Nanobody design against a Salmonella enterica DUF4430 domain-containing protein

Target sequence: MKRATVIVLIFLFIGKCNGTQFNDIYKVCNIEHINNIEIIYYPVYINTYTAMSDKELQLRYIYKLEIINIRESPEYGEILKMLNIKYVNGNKKSDIRWGVRISSEDNKFCQLYFDGFGKYGKINDTNVSFEKNNIIEWVRKKAPLFVEYDNLLSG

Starting nanobody, numbered sequentially along the chain: DVQLVESGGGLVQPGGSLRLSCAASGFTFSDYTMGWFRQAPGKEREFIGGIGAGGFIRYYAVSVKGRFTISRDNSKNTLYLQMNSLRPEDTAVYYCAAGYSRLSGSEDRYTYWGQGTLVTVSS

Here is the predicted structure of the unmutated complex.
């Protein structure tokens, strides 16, 4: 009953269909109650013999970045903008280079994995294609070792 | 005058733990990104991890993969390094460093340096 009312209001507000519908991570990752983020990375400039899996990334990551006490951080708003991630279900096997574990106050967590470009990966073991994923850009700004090392060598 | 003074180094057996401290004075500690570096005999100095000015963002090099934890207490002007599961290859002089800019593994981004504290991991 109340779900139908919400659907009608959303439809009337938008006024037109743009063709593509995306999921976001807000509810599935419990972003409202976010506490910590752990980011692991295996650099794309290091060639591997085969595409790296999520399990291999957990064993072999080279860099780890932690964001703690997020709701107390002066950067909380910027972190929420970074986590405005849109996706659709389904993809093919991909070369996983990034892992992102999002933990909330209620002992729930959400695990993202994606390729070196932030396009294909997994959310909680579901294969996804990311339509909007700003994590890599955010990390480049805050901890440029992941990307700036290459730029320093080339400059 | 700016000072960074490391302490807590010493001899420990493989598999053991140590906690290093870095006491800061002469600058506004809470405005600075802090890093830990180490230098083993005959080797280049190596970045092992860093922590942002507010203590909300921290990051680690692969060499310490899950074994080390960086923290800071801005009320005490102190940086910490908790080292667990120590190995002989962790033997080095450990340096803390302060940089005004973003988190970086490059020594060039750090303005102030401590004198170092020796950690020896040996049976």
């Amino acid at each position: 009953m109340k779900r139908a009312t919400v659907i009608v209001l959303i439809f009337l507000f938008i006024g037109k269909c743009n063709g593509t519908q995306f999921n976001d991570i807000y509810k599935v990752c419990n972003i409202e109650h976010i506490n910590n983020i752990e980011i692991i990375y295996y650099p794309v400039y290091i060639n591997t013999y085969t595409a790296m899996s999520d399990k291999e990334l957990q064993l072999r990551y080279i860099y780890k970045l932690e964001i703690i006490n997020i709701r107390e951080s002066p950067e909380y708003g910027e972190i929420l903008k970074m986590l405005n991630i849109k996706y659709v279900n389904g993809n093919k096997k991909s070369d996983i280079r990034w892992g992102v574990r999002i933990s909330s106050e209620d002992n729930k967590f959400c695990q993202l994995y994606f390729d070196g470009f932030g396009k294909y990966g997994k959310i909680n073991d579901t294969n996804v294609s990311f339509e909007k994923n700003n994590i890599i850009e955010w990390v480049r700004k805050k901890a440029p070792l992941f990307v700036e090392y290459d730029n320093l060598l080339s400059g | 005058d700016v000072q960074l003074v490391e302490s807590g180094g010493g001899l420990v057996q493989p598999g053991g733990s140590l906690r290093l401290s870095c006491a800061a004075s002469g600058f506004t500690f809470s405005d600075y990104t802090m890093g830990w570096f180490r230098q083993a005999p005959g080797k280049e100095r190596e970045f092992i991890g860093g922590i942002g000015a507010g203590g909300f963002i921290r990051y680690y090099a692969v060499s310490v993969k899950g074994r080390f934890t960086i923290s800071r207490d801005n009320s005490k002007n102190t940086l910490y390094l908790q080292m667990n599961s120590l190995r002989p290859e962790d033997t080095a002089v450990y340096y803390c460093a302060a940089g005004y800019s973003r988190l970086s593994g490059s020594e060039d981004r750090y303005t102030y340096w401590g004198q170092g504290t020796l950690v020896t991991v040996s049976s």

All structures and effects on binding described here are computer predictions, not laboratory measurements.

1. F56H, R58Q and R102K are applied to the starting nanobody, the first baseline. On the target, its Phe56 touches Asn69, Glu72, Ser73 and Pro74, its Arg58 salt-bridges Glu66 and lies against Ile68, and its Arg102 meets Pro144. The calculation strongly disfavors this design. No reliable binding arrangement emerges, so contacts cannot show which substitution is responsible.

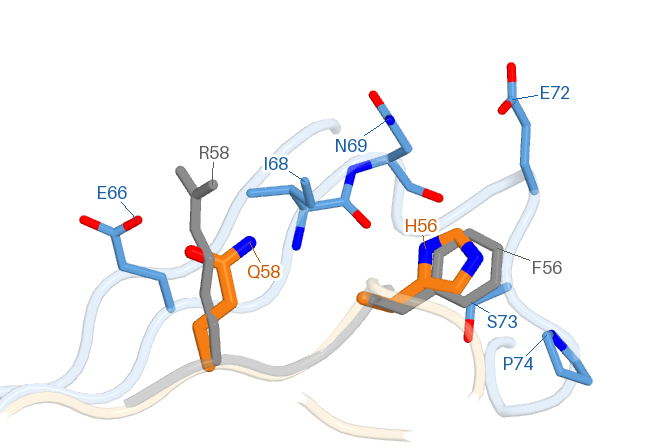
F56H and R58Q near target Glu66, Ile68 and Pro74, with old side chains gray, new ones orange and target residues blue. The close-ups each come from a single predicted structure, whose polar contacts are dashed; some don't hold up in repeat predictions, and the text doesn't count them.

2. F56H is combined with Y100R and R102S. Binder Phe56 covers the target's Asn69 to Pro74 stretch, Arg102 touches target Pro144, and Tyr100 has no steady partner. The result is about level with the baseline, which stays. His56 keeps the backbone hydrogen bond to target Ile68 but loses Pro74, and Arg100 remains unengaged. Ser102 hydrogen-bonds to the target's Lys141 backbone and touches Lys142, perhaps offsetting the lost contacts.

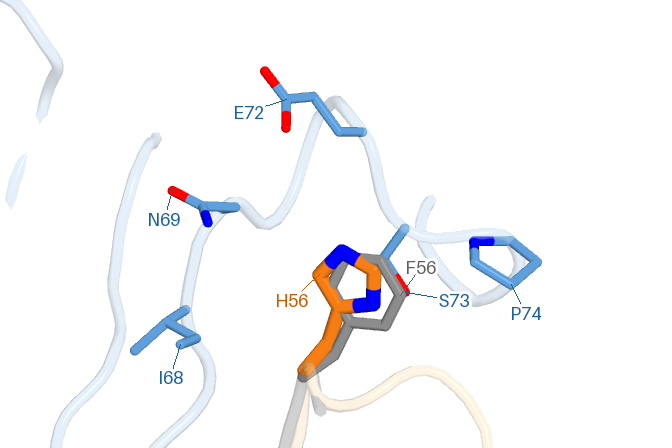
F56H beside target Ile68, Asn69, Glu72, Ser73 and Pro74.

3. F56L, R58Y and Y59N alter CDR2, where Phe56 and Arg58 pair through their backbones with target Ile68 and Glu66, and Tyr59 rests on target Leu65 and Leu145. The design is strongly disfavored and cannot be placed reliably on the target. Polar asparagine may suit the leucines poorly, though its effect is not isolated.

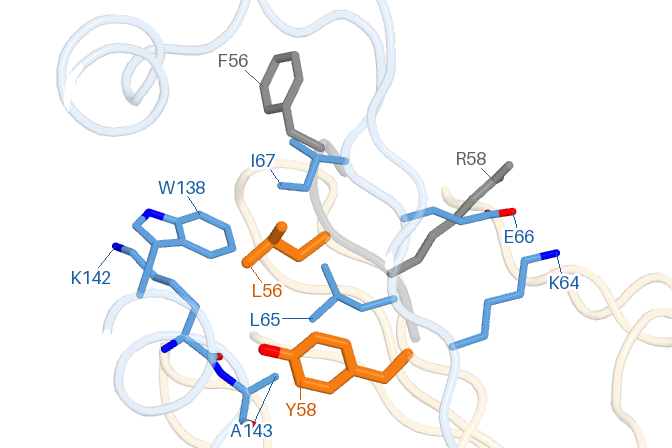
F56L and R58Y overlaid on the baseline pose, near target Leu65, Glu66 and Trp138.

4. A53P and D108E, at positions without lasting target contacts, accompany F56H, which replaces the ring lying against target Asn69, Glu72, Ser73 and Pro74. The calculation shows no clear preference, and the baseline stays. His56 again loses only Pro74, Pro53 and Glu108 find no partner, and binder Tyr59 gains target Tyr63. Histidine appears to be an adequate stand-in on this largely polar surface.

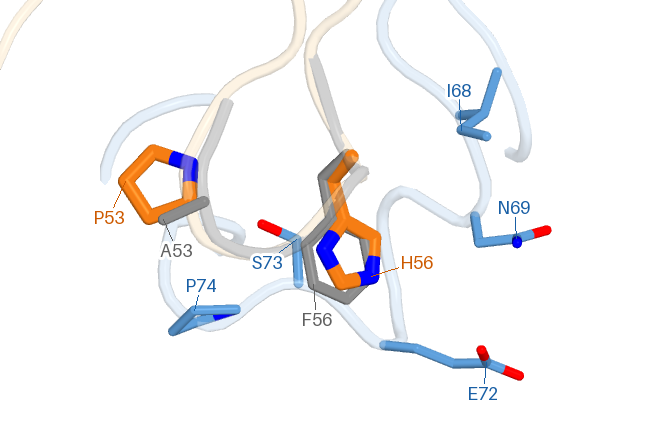
F56H and A53P with target Asn69, Glu72, Ser73 and Pro74.

5. R58N and R102K replace the arginine that touches target Glu66 and Ile68 and the one beside target Pro144. This pair is disfavored. Lys102 still reaches Pro144, whereas Asn58 keeps only the backbone bond to Glu66, losing the salt bridge and the Ile68 contact. A short polar side chain probably covers that isoleucine poorly.

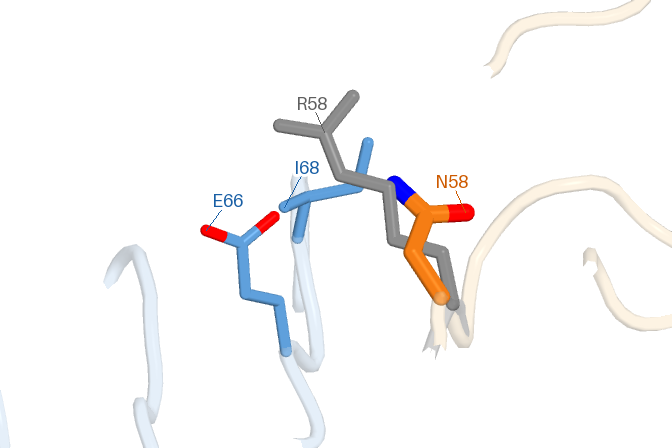
R58N beside target Glu66 and Ile68.

6. Y59I replaces the ring on target Leu65 and Leu145, while S106G changes a CDR3 residue with no steady contact. The calculation favors the design, and it becomes the baseline. Ile59 lies against target Tyr63 instead, binder Val62 gains target Tyr61, and binder Lys65 bonds to the backbone of target Gln58. Compact isoleucine may let this segment settle better, although Gly106, still without a partner, could contribute through loop shape.

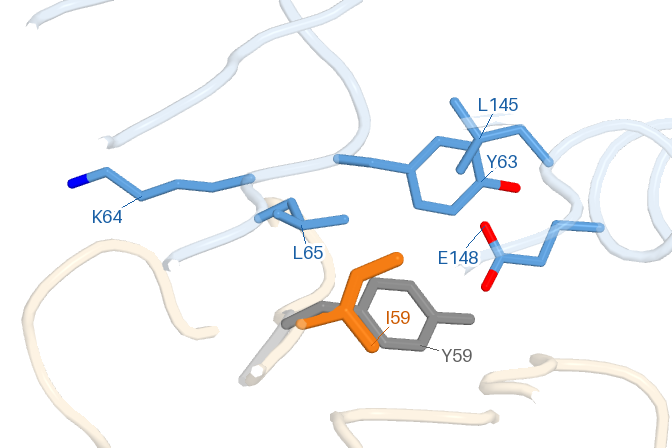
Y59I among target Tyr63, Leu65 and Leu145.

7. G55M and L103D change two lightly engaged residues: Gly55 grazes target Ile68, and Leu103 brushes target Lys142, Ala143 and Pro144. The design is strongly disfavored. The nanobody shifts, Met55 adds little, and Asp103 has no stable contact. Binder Arg58 and Arg102 lose their packing against target Ile68 and Pro144, respectively. A carboxylate may be costly beside nonpolar alanine and proline, but removing the glycine could also matter.

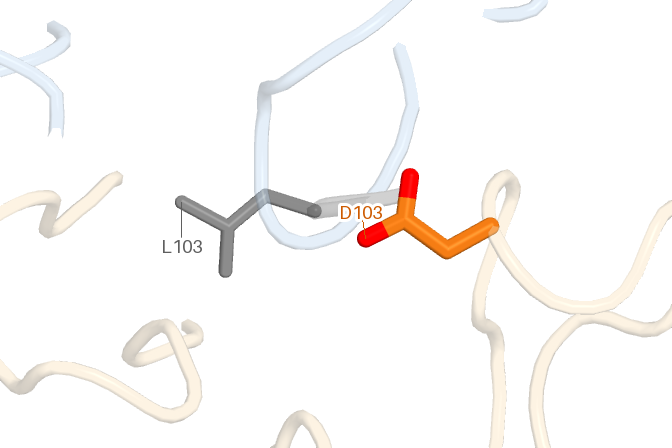
L103D with the previous binder overlaid on the new pose and no target residue near enough to draw.

8. I59Y, L103F and G106R replace the isoleucine on target Tyr63, the leucine skimming target Lys142 to Pro144, and an unengaged glycine. The calculation disfavors the combination. Phe103 meets target Ala143 and Arg106 reaches target Val147, but Tyr59 returns to target Leu65 and Leu145, and the contacts with target Tyr61 and Gln58 disappear. This reversal of design 6 suggests that isoleucine fits position 59 better.

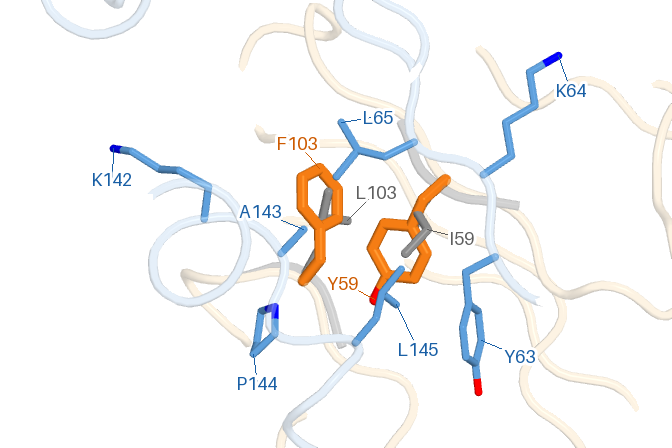
I59Y and L103F with target Tyr63, Leu65, Ala143 and Leu145.

9. R58L replaces the arginine that salt-bridges target Glu66 and touches Ile68, and G105P replaces a glycine with no steady partner. The design is favored, and both substitutions enter the baseline. Leu58 preserves the backbone bond and the Ile68 contact, so the salt bridge appears dispensable. Pro105 meets target Tyr63 and Ile59 gains target Leu145, while the bond to target Gln58 is lost. Added nonpolar packing and a stiffer CDR3 are both plausible reasons.

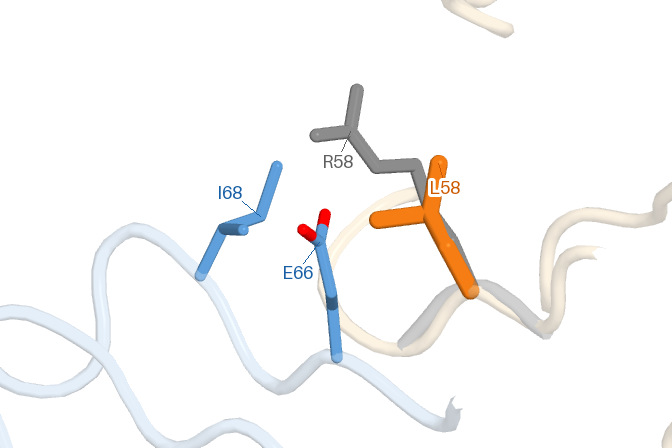
R58L beside target Glu66 and Ile68.

10. A53P and G54S change two residues lacking steady contacts, and F56H replaces the ring along the target's Asn69 to Pro74 stretch. The calculation favors this set, making it the baseline. Ser54 touches target Pro74 and hydrogen-bonds to Glu75, while His56 adds a bond to the target's Ile68 backbone. Binder Ile57 gains target Glu75, and Ile59 and Leu103 close on target Ala143. Since A53P and F56H appear in the neutral design 4, serine may supply what histidine leaves uncovered, though the backgrounds differ.

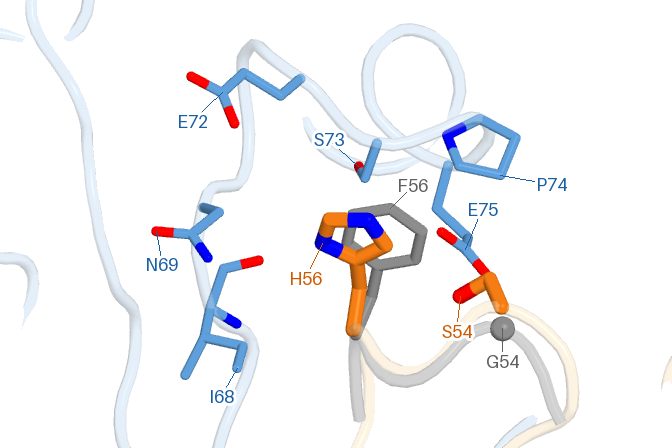
F56H and G54S with target Ile68, Pro74 and Glu75.

11. I57F and L58F put aromatic rings where Ile57 touches target Glu75 and Trp138 and Leu58 touches target Ile68. The design is disfavored. Both rings retain those partners and Phe57 adds target Ile67, but binder Ser54 loses its hydrogen bond, and Ile59 and Leu103 leave target Ala143. The extra bulk seems to disturb neighboring contacts.

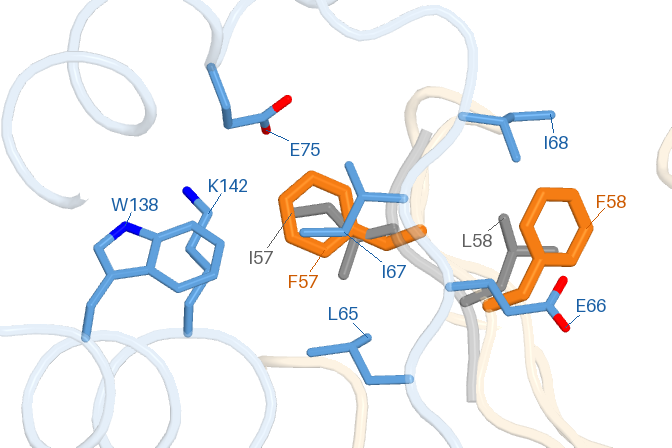
I57F and L58F among target Ile67, Ile68, Glu75 and Trp138.

12. S54N, L103E and P105M alter the serine on target Pro74 and Glu75, the leucine on target Ala143, and the proline now nestled against target Tyr63, Leu145 and Phe146. The calculation disfavors this design by a wide margin. The nanobody moves, Asn54 only grazes the serine's partners, and neither Glu103 nor Met105 holds a contact. Loss of CDR3's nonpolar packing probably contributes.

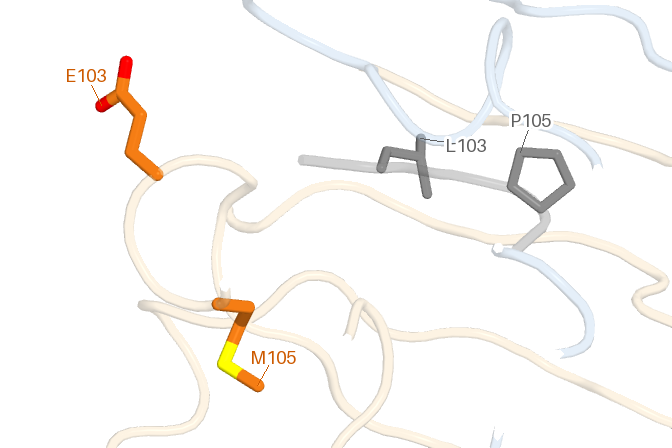
P105M and L103E with the previous binder overlaid on the new pose and no target residue within drawing range.

13. R102Y and P105W both lie in CDR3. On the target, Arg102 runs along Lys141, Lys142 and Pro144, salt-bridges Asp150 and hydrogen-bonds to Ser154, while Pro105 touches Tyr63, Leu145 and Phe146. The pair is disfavored. Tyr102 retains only Lys142 and Pro144. Trp105 keeps the proline's partners, but binder Ile59 loses target Leu145. Either the missing polar bonds or crowding by tryptophan could explain the result.

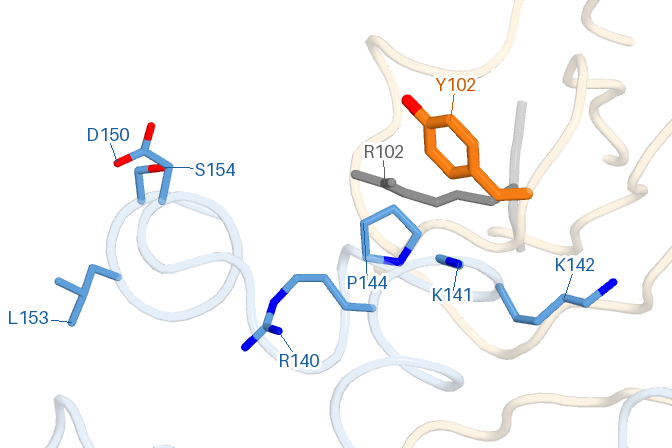
R102Y near target Lys142, Pro144, Asp150 and Ser154.

14. H56L and L103D replace the histidine bonded to the target's Ile68 backbone and the leucine on target Ala143. The design is strongly disfavored. In a shifted pose, Leu56 keeps its backbone pairing but turns toward target Ile67, Glu75 and Ile79, and binder Ser54 loses both partners. Asp103 is again unengaged. Acidic residues at 103 also accompany shifts in designs 7 and 12, suggesting a poor match to this nonpolar spot.

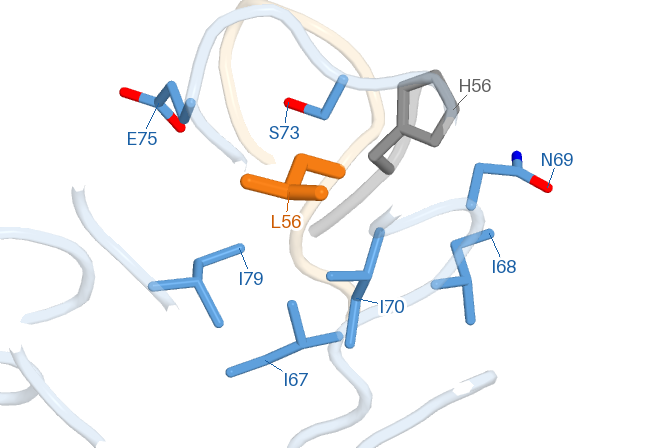
H56L among target Ile67, Ile68, Glu75 and Ile79.

15. I59S and L103M change the two residues sharing target Ala143, with Ile59 also touching target Tyr63 and Leu145. The calculation strongly disfavors them and yields no dependable complex. Serine is probably too small and polar for this patch, although methionine's part cannot be separated.

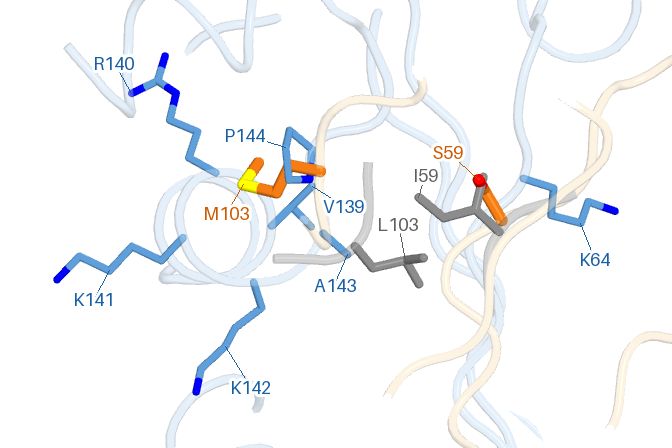
I59S and L103M overlaid on the baseline pose, near target Lys142, Ala143 and Pro144.

16. S54R, L103I and R109G replace the serine on target Pro74 and Glu75, the leucine on target Ala143, and an arginine that salt-bridges target Asp150 and hydrogen-bonds to Asn151. This design is heavily disfavored. Arg54 keeps only Pro74, while Ile103 and Gly109 make no steady contact. Binder Ile59 trades target Ala143 and Leu145 for Phe146. Losses across both loops probably add up.

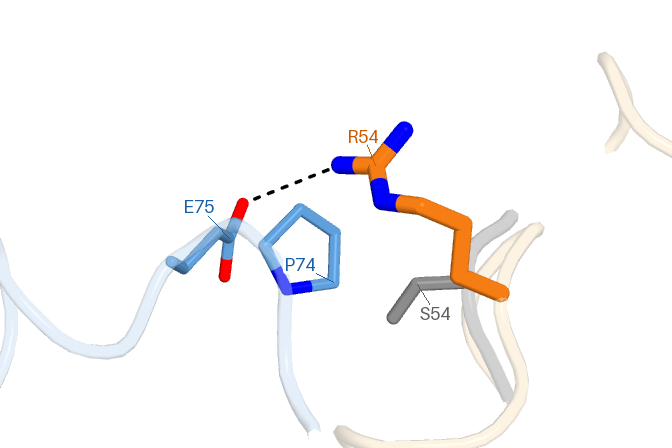
S54R beside target Pro74 and Glu75.

Design 10 is the best overall, strongly favored over the start and with a confidently predicted interface. It carries A53P, G54S, F56H, R58L, Y59I, G105P and S106G.

Final sequence: DVQLVESGGGLVQPGGSLRLSCAASGFTFSDYTMGWFRQAPGKEREFIGGIGPSGHILIYAVSVKGRFTISRDNSKNTLYLQMNSLRPEDTAVYYCAAGYSRLSPGEDRYTYWGQGTLVTVSS

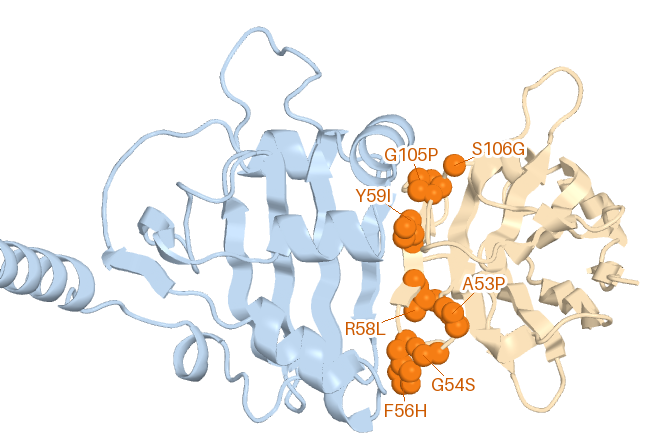
The final complex, with the target pale blue, the binder pale orange and side chains that differ from the start as orange spheres.

The predictions favor a binder whose residues 56, 58, 60 and 62 pair backbone to backbone with target Ile68, Glu66, Lys64 and Ile62. At one end of this segment, they prefer the hydrogen-bonding Ser54 and His56, facing target Glu75 and the Ile68 backbone. Medium aliphatic side chains follow: Ile57 on target Trp138, Leu58 on target Ile68, and Ile59 among target Tyr63, Ala143 and Leu145. In CDR3, they favor Leu103 and Pro105 on that same nonpolar patch, with Arg102 and Arg109 reaching target Asp150.

The calculation disfavors designs with acidic residues at 103, short polar residues at 58 or 59, paired aromatic rings at 57 and 58, or larger replacements for Ser54. Every design that replaces Leu103 is disfavored. Because no substitution is tested alone, these position-by-position preferences remain inferences.